A binder to this site on the Pandoraea acyl-CoA thioester hydrolase (YbgC/YbaW family) faced a mixed chemical problem. The surface, much of it loop, presented hydrophobic side chains beside charged ones and exposed backbone, and covering nonpolar groups in such a setting risks stripping water from their polar neighbours. All structures and binding effects described here were computed rather than measured, and remain predictions however reasonable they seem.

Target sequence: MAGTEVAANAFVKPVLVRFKHCDAAGIVFYPRYFEMINDLVEDWCAEGLGLSFGEMHLRNGMGVPTANLECRFSAPSFLGETLSRSLEVVRLGRSSMTLRIRFAGPDDETRLLATLVLVWVAKGEGGRPAPIAVPEAQREAIVRFAAPDSVIEGVS

Starting minibinder, 68 residues: SSVFSEEEIAEIIKVLLKYGVKTEEQAREVIEVLKRQFGGSEPVTAKQIINFIEKYADEPDFKSFLQQ

This is the structural model for those sequences.
């Protein structure tokens, strides 16, 4: 019951299931969900955190690459449906953040539940990405999307 | 990749023309898009393509794609 509702703290964006997302049965082919997840994270960074993916790149190659993705597909999504995509922060560390992402159908049925670990990086020695502390402005913005049971590590 | 016989291609063309594709040449182009969209490491069959077209011909996004 609680896991099927949009949390008040969540960042929410719809997505229309188009024929390009679907297999021949008219069901979303699973890699297309990962693209929709990435789009949601990009939108969240721009709209929720005030730092677009393009702006991150200009800051010494800053980015938030995925370190881990765990995904459970609990029901099919069909061509023509509009899904609600929600994103909550469940853990915020020095350089990393863990997101809980849910796709729900029009009836608020969960279609996908994902846990995503992202690491804030910037260009380091030799041009190779290296972890950085989450910028302070973005850290403050991230906590606005924190789940009630989230783990927000102190700045130390 | 999916490979269809000339007879299978003709059948798909007939269905596409029924559902709003305007010319046989455009239908052949649509077939290539559908093969690419639905095909990959697992081939798609002509029957699967026909079933998809018949089931989703009225869905706005797919209908718009068929009508260009």
């Amino acid at each position: 019951m609680a896991g099927t509702e949009v949390a008040a703290n969540a960042f929410v964006k719809p997505v229309l299931v188009r024929f390009k997302h679907c297999d021949a049965a008219g069901i979303v082919f699973y890699p297309r969900y990962f693209e929709m997840i990435n789009d949601l994270v990009e939108d969240w960074c721009a709209e929720g955190l005030g730092l677009s993916f393009g702006e991150m790149h200009l800051r010494n190659g800053m980015g938030v690459p995925t370190a881990n993705l765990e995904c459970r597909f609990s029901a099919p999504s069909f061509l023509g449906e509009t899904l609600s995509r929600s994103l909550e922060v469940v853990r915020l560390g020095r350089s990393s953040m863990t997101l809980r992402i849910r796709f729900a159908g029009p009836d608020d049925e969960t279609r996908l539940l994902a846990t995503l670990v992202l690491v804030w990086v910037a260009k380091g020695e030799g041009g190779r990405p290296a972890p950085i502390a989450v910028p302070e402005a973005q850290r403050e913005a991230i906590v606005r999307f924190a789940a009630p049971d989230s783990v927000i590590e102190g700045v130390s | 990749s999916s490979v269809f016989s000339e007879e299978e291609i003709a059948e798909i063309i007939k269905v596409l023309l029924k559902y709003g594709v305007k010319t046989e040449e455009q239908a052949r182009e649509v077939i290539e898009v559908l093969k690419r969209q639905f095909g990959g490491s697992e081939p798609v069959t002509a029957k699967q393509i026909i079933n998809f077209i018949e089931k989703y011909a009225d869905e706005p996004d797919f209908k718009s794609f068929l009508q260009q």

In the starting model, binder Q37 and F38 on helix 2 met the target stretch from F19 to A24. Binder F52 and Y56 on helix 3 lay against target G26 and L79, while D61, F62 and F65 on binder helix 4 gathered around target F19. All substitutions were made in the binder.

## Mutant 1: F38V

F38V underperformed the starting design in silico. Binder F38 had rested against target D23 and A24, whereas the valine mutant could not be placed reliably. A short, branched side chain probably could not reach the surface that the ring had covered.

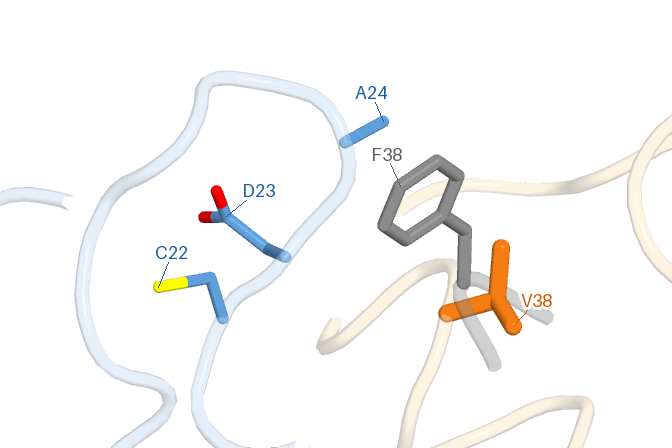
F38V near target C22, D23 and A24, with the old side chain gray, the new one orange and target residues blue. These views use one predicted model apiece and draw its polar contacts as dashes; the text follows the consensus of the predictions, so the two can differ.

## Mutant 2: F52W

With F52W, the modelled interface deteriorated relative to the start. The phenyl ring on helix 3 had contacted target A24, G26 and L79, and no dependable binding mode emerged with tryptophan. The indole may have been too large for that space.

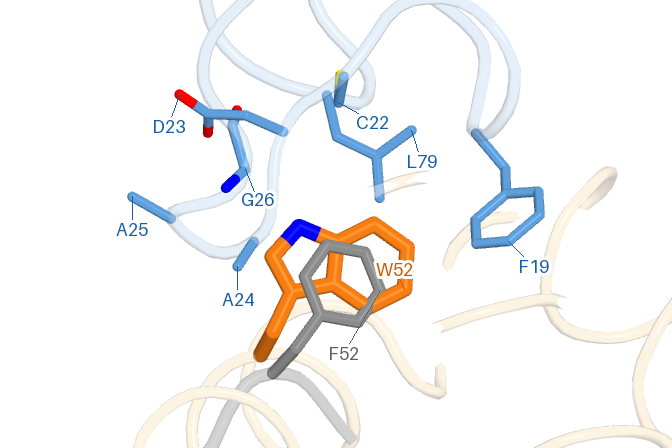
F52W beside target residues including A24, G26 and L79.

## Mutant 3: F38Y/D61Y

F38Y/D61Y underperformed the start in silico. It added a hydroxyl to the ring facing target D23 and A24, and removed the carboxylate that had formed a salt bridge with target R18. The resulting complex was uncertain, and either substitution could have been responsible.

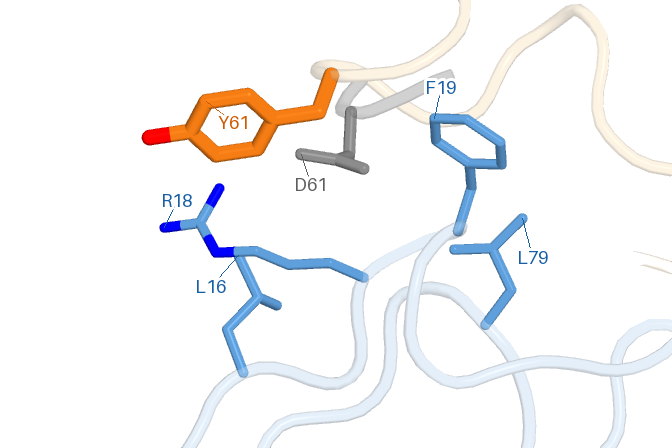
D61Y, overlaid on the earlier design's pose, near target R18, F19 and L79.

## Mutant 4: Q37M

Q37M caused the modelled interface to deteriorate from that of the start. Binder Q37 had hydrogen-bonded to the backbone of target F19, K20 and C22. Methionine has similar reach but no amide, which may explain why the mutant found no well-defined position.

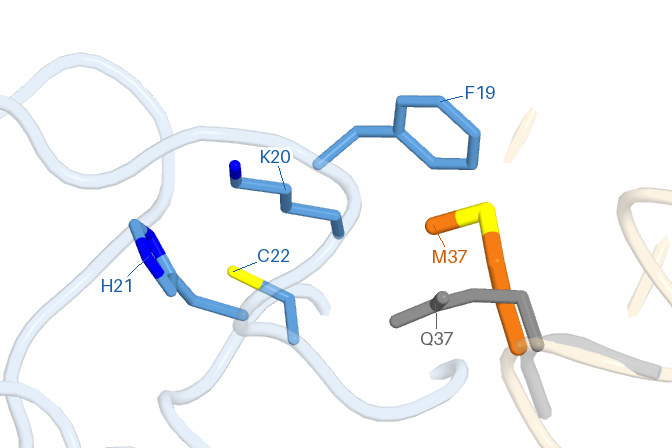
Q37M, superimposed on the earlier design's pose, with target F19 to C22.

## Mutant 5: Y56D

Y56D underperformed the start in silico. The tyrosine on helix 3 had covered target G26 and L79 and hydrogen-bonded to the backbone of target A25. The mutant's placement was unreliable, plausibly because a short, charged side chain suited this largely nonpolar patch poorly.

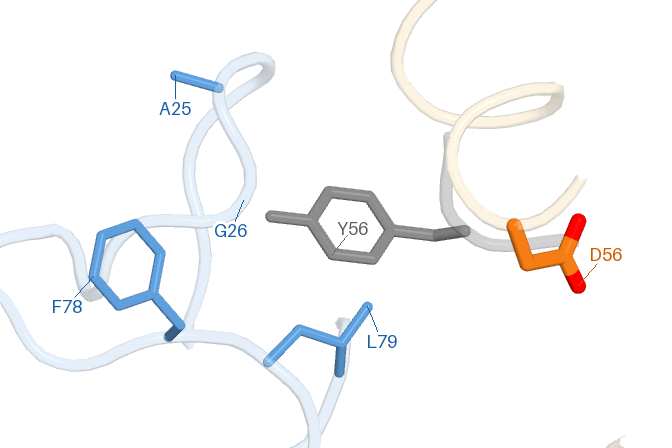
Y56D, laid over the earlier design's pose, near target A25, G26 and L79.

## Mutant 6: S41F

S41F left the modelled interface about level with the start and was not kept. The loop serine had made no persistent target contact, and phenylalanine only grazed target Y30. Binder F52 also gained contact with target F19, without an evident net benefit.

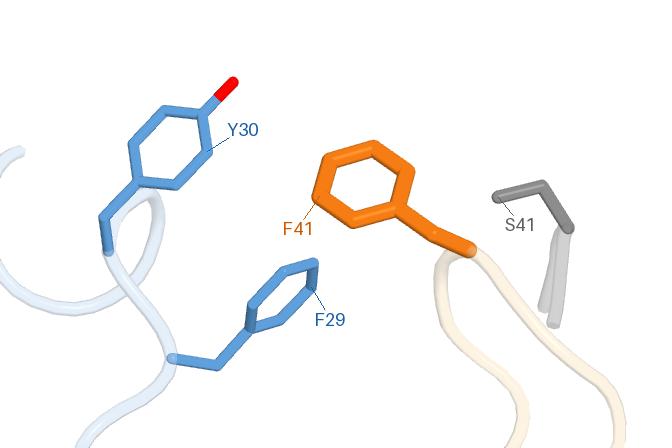
S41F near target F29 and Y30, with the old binder overlaid on the new pose.

## Mutant 7: F38Y/F62W

Relative to the start, the modelled interface deteriorated with F38Y/F62W. Binder F38 had lain against target D23 and A24, and binder F62 against target F19. No trustworthy complex emerged, perhaps because of crowding by the larger side chains, although their effects could not be separated.

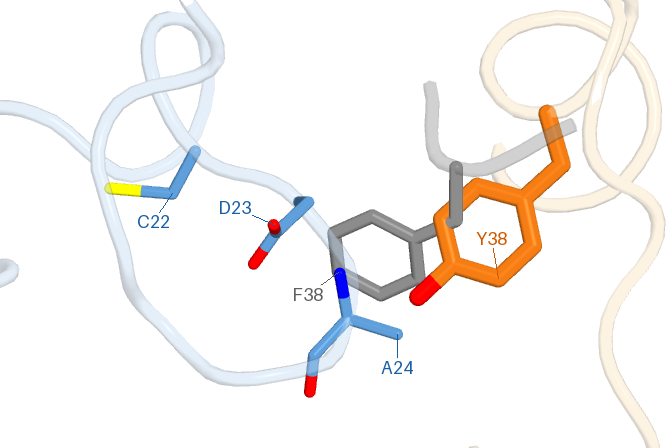
F38Y, placed on the earlier design's pose, beside target C22, D23 and A24.

## Mutant 8: Q37N

The Q37N mutant underperformed the start in silico. Asparagine preserved the amide that had bonded to the backbone of target F19, K20 and C22, but shortened it by a methylene, and the binding mode became uncertain. Together with Q37M, this suggested that both chemistry and reach mattered.

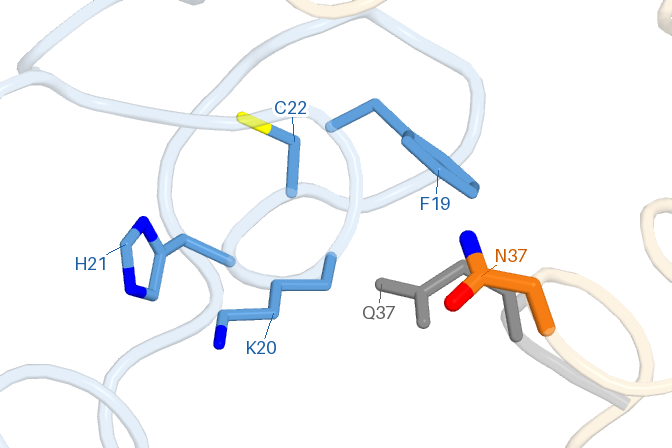
Q37N alongside target F19, K20, H21 and C22.

## Mutant 9: F52Y

F52Y made the modelled interface deteriorate compared with the start. Adding only a hydroxyl to the ring against target A24, G26 and L79 left the binder without a reliable position. The site may have lacked room or a polar partner for that group.

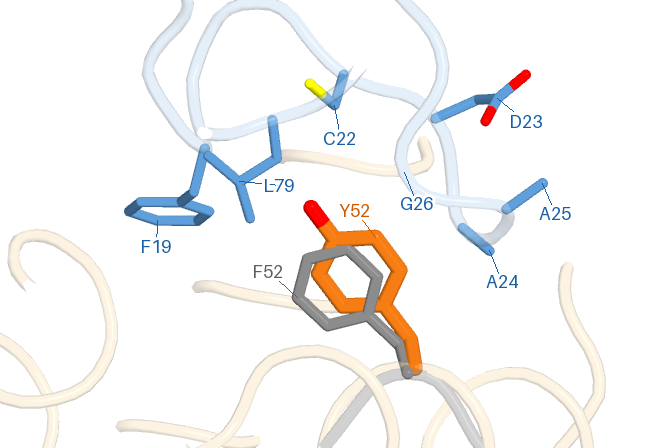
F52Y, overlaid on the earlier design's pose, near target A24, G26 and L79.

## Mutant 10: Q37Y/E59V

Q37Y/E59V underperformed in silico, so the start remained the best design so far. Binder Q37 had engaged the target backbone, while loop residue E59 had only brushed target L79 and G80. The mutant's contacts were unresolved. Loss of the amide seemed the likelier cause, but E59V was not tested alone.

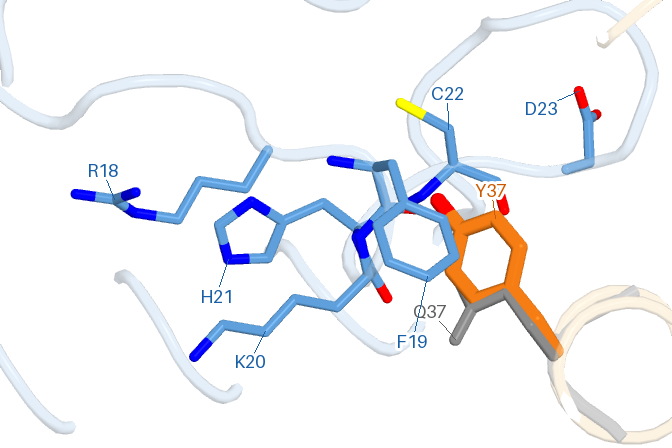
Q37Y, superimposed on the earlier design's pose, near target F19, K20 and C22.

## Mutant 11: G40E

G40E outperformed the start in silico and became the best design so far. The loop glycine had lacked a lasting target contact, whereas glutamate lay against target F29 and formed a salt bridge with target R32. Binder V33 also gained contact with target F19, and binder S41 with target F29, although binder Q37 lost its hydrogen bond to target K20. The wider footprint probably outweighed that loss.

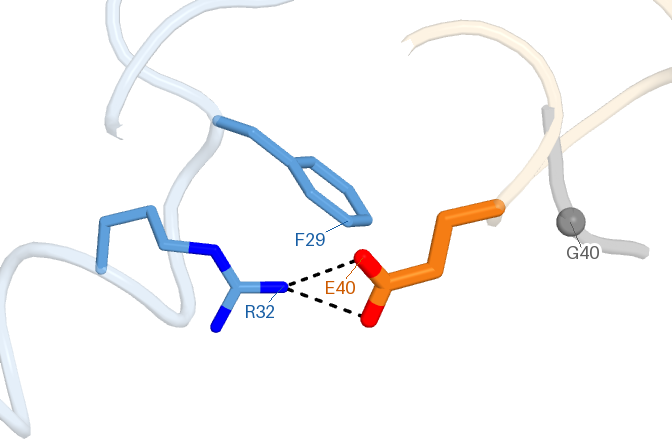
G40E with target F29 and R32.

## Mutant 12: L34M/E40Q

With L34M/E40Q, the modelled interface improved over the G40E design, and both substitutions were carried forward. Glutamine kept the contact with target F29 but gave up the salt bridge to target R32. On helix 2, methionine touched target F19 more lightly than leucine had, and binder V33 lost its contact there. These changes did not explain the gain, and neither substitution could be credited alone.

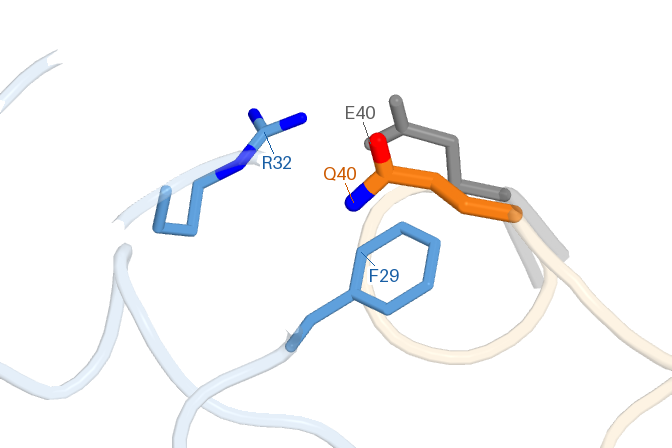
E40Q beside target F29 and R32.

## Mutant 13: F52I

F52I underperformed the best design so far by a wide margin in silico. In that design, binder F52 spanned target F19, A24, G26 and L79. Isoleucine gave no credible complex, suggesting that hydrophobicity was insufficient without the ring's length and flat shape.

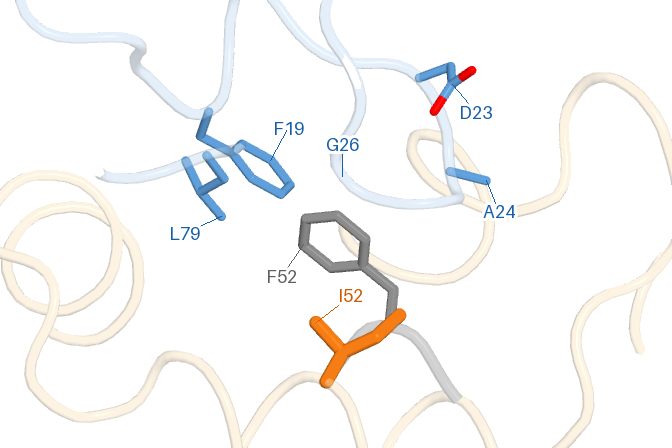
F52I among target F19, D23, A24, G26 and L79.

## Mutant 14: Q37M/D61A

Q37M/D61A caused the modelled interface to deteriorate sharply from the best design so far. The binder lost the amide that bonded to the backbone of target F19 and C22, along with the carboxylate paired with target R18. Removing these polar anchors probably accounted for its uncertain placement, in unknown shares.

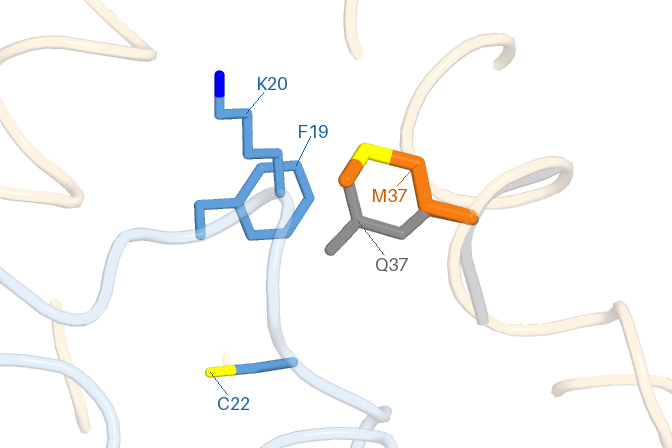
Q37M near target F19, K20 and C22.

## Mutant 15: Q26R

Q26R outperformed the best design so far in silico and was retained. Neither glutamine nor arginine at this helix 2 position touched the target consistently, so direct contacts offered no explanation. An effect on the binder's own helix or charge distribution was possible.

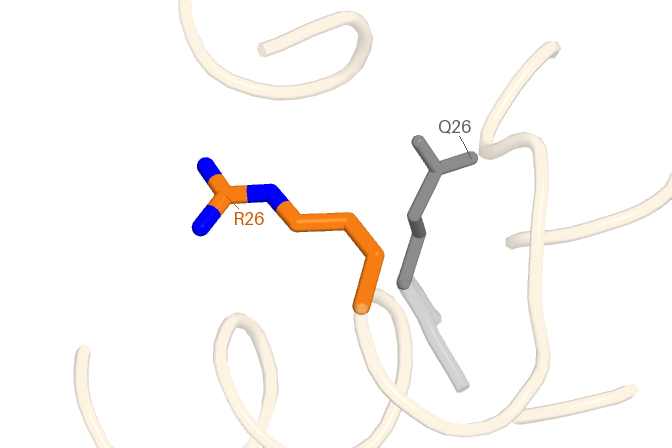
Q26R, with no target residue close enough to be drawn.

## Mutant 16: S41Y

With S41Y, the modelled interface deteriorated relative to the design carrying Q26R. Both serine and tyrosine contacted target F29 from the loop, so the larger side chain gained no new partner. The contacts did not reveal why it fared worse.

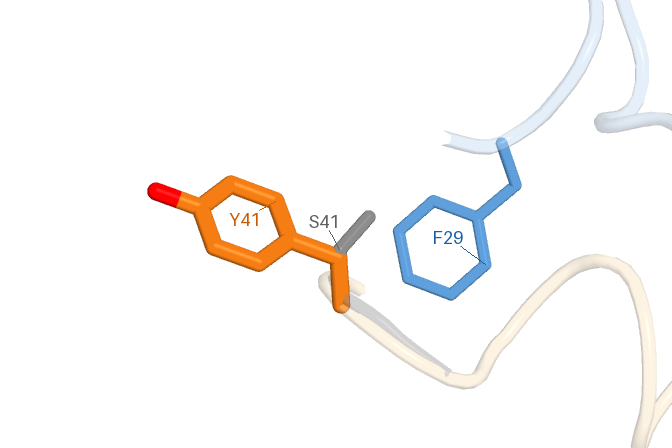
S41Y next to target F29.

## Mutant 17: D61F

D61F greatly underperformed the best design so far in silico. The aspartate on helix 4 had formed a salt bridge with target R18 and a hydrogen bond to the backbone of target F19. A phenyl ring can supply neither, which probably explained the lack of a dependable binding mode.

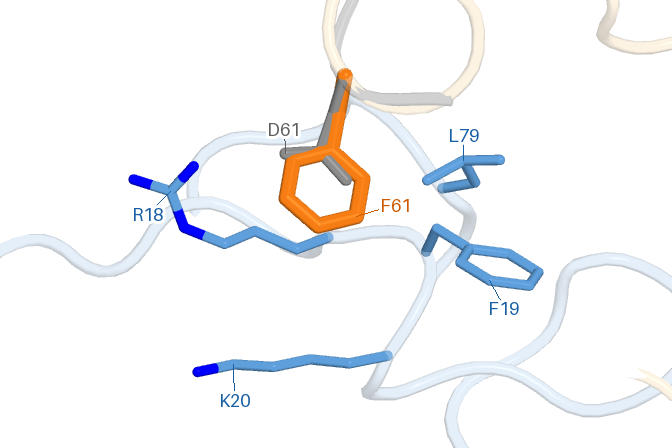
D61F, laid over the earlier design's pose, near target R18, F19 and K20.

## Mutant 18: Q37V/Y56F

Under Q37V/Y56F, the modelled interface deteriorated severely against the best design so far. Valine removed the amide serving the backbone of target F19 and C22, and the mutant could not be positioned with confidence. Binder Y56 had still contacted target G26 and L79 but no longer hydrogen-bonded to target A25. Q37V was therefore the more plausible cause, though neither substitution was isolated.

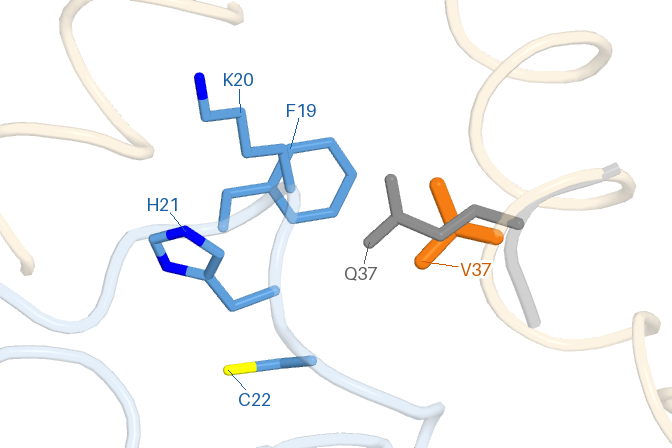
Q37V, placed on the earlier design's pose, with target F19 to C22.

## Mutant 19: F52Y

F52Y, now made in the best design so far, underperformed it heavily in silico. Phenylalanine had nestled against target F19, A24 and L79, and tyrosine again left the complex ill-defined. The hydroxyl thus appeared poorly tolerated in both backgrounds.

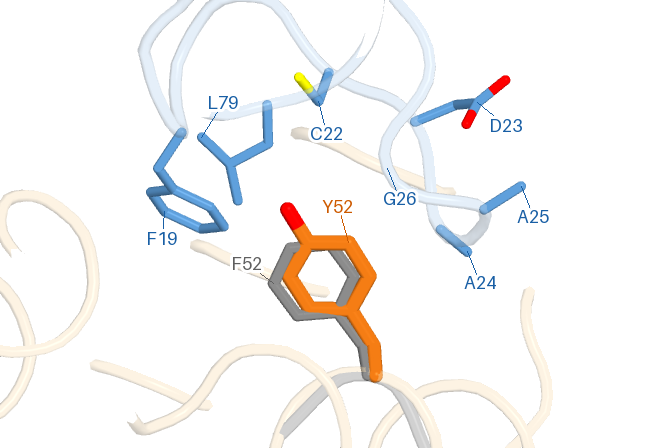
F52Y, overlaid on the earlier design's pose, near target F19, A24 and L79.

## Final design and target preferences

The best design overall was mutant 15, which carried Q26R/L34M/G40Q relative to the start. It far outperformed the start in silico, and its interface was predicted with confidence.

Final sequence: SSVFSEEEIAEIIKVLLKYGVKTEERAREVIEVMKRQFGQSEPVTAKQIINFIEKYADEPDFKSFLQQ

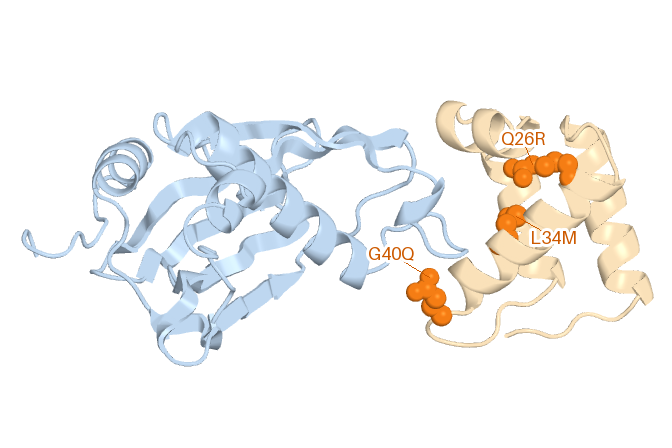
The whole final complex, with the target pale blue, the binder pale orange and the Q26R/L34M/G40Q side chains as orange spheres.

The predictions favored a hydrophobic cradle for target F19, formed by binder M34, F38, F52, F62 and F65, with binder F52, Y56 and E59 against target L79. Phenylalanine was preferred at binder position 52 over isoleucine, tyrosine and tryptophan, and at 38 over valine, while tyrosine was preferred over aspartate at 56. The favored polar anchors were glutamine at binder position 37, whose amide reached the backbone of target F19 and C22, and aspartate at 61, paired with target R18.

At the edge of the site, the models favored glutamate or glutamine at binder position 40 against target F29. A salt bridge to target R32 was dispensable, at least alongside L34M, and arginine at binder position 26 helped for reasons that remained unclear. Aromatic residues at binder position 41 brought no predicted benefit. The changes to avoid, according to the predictions, were shortening or removing the binder's amide at 37, replacing its carboxylate at 61, swapping the rings at 38 or 56 for small side chains, and altering the size or polarity of the ring at 52.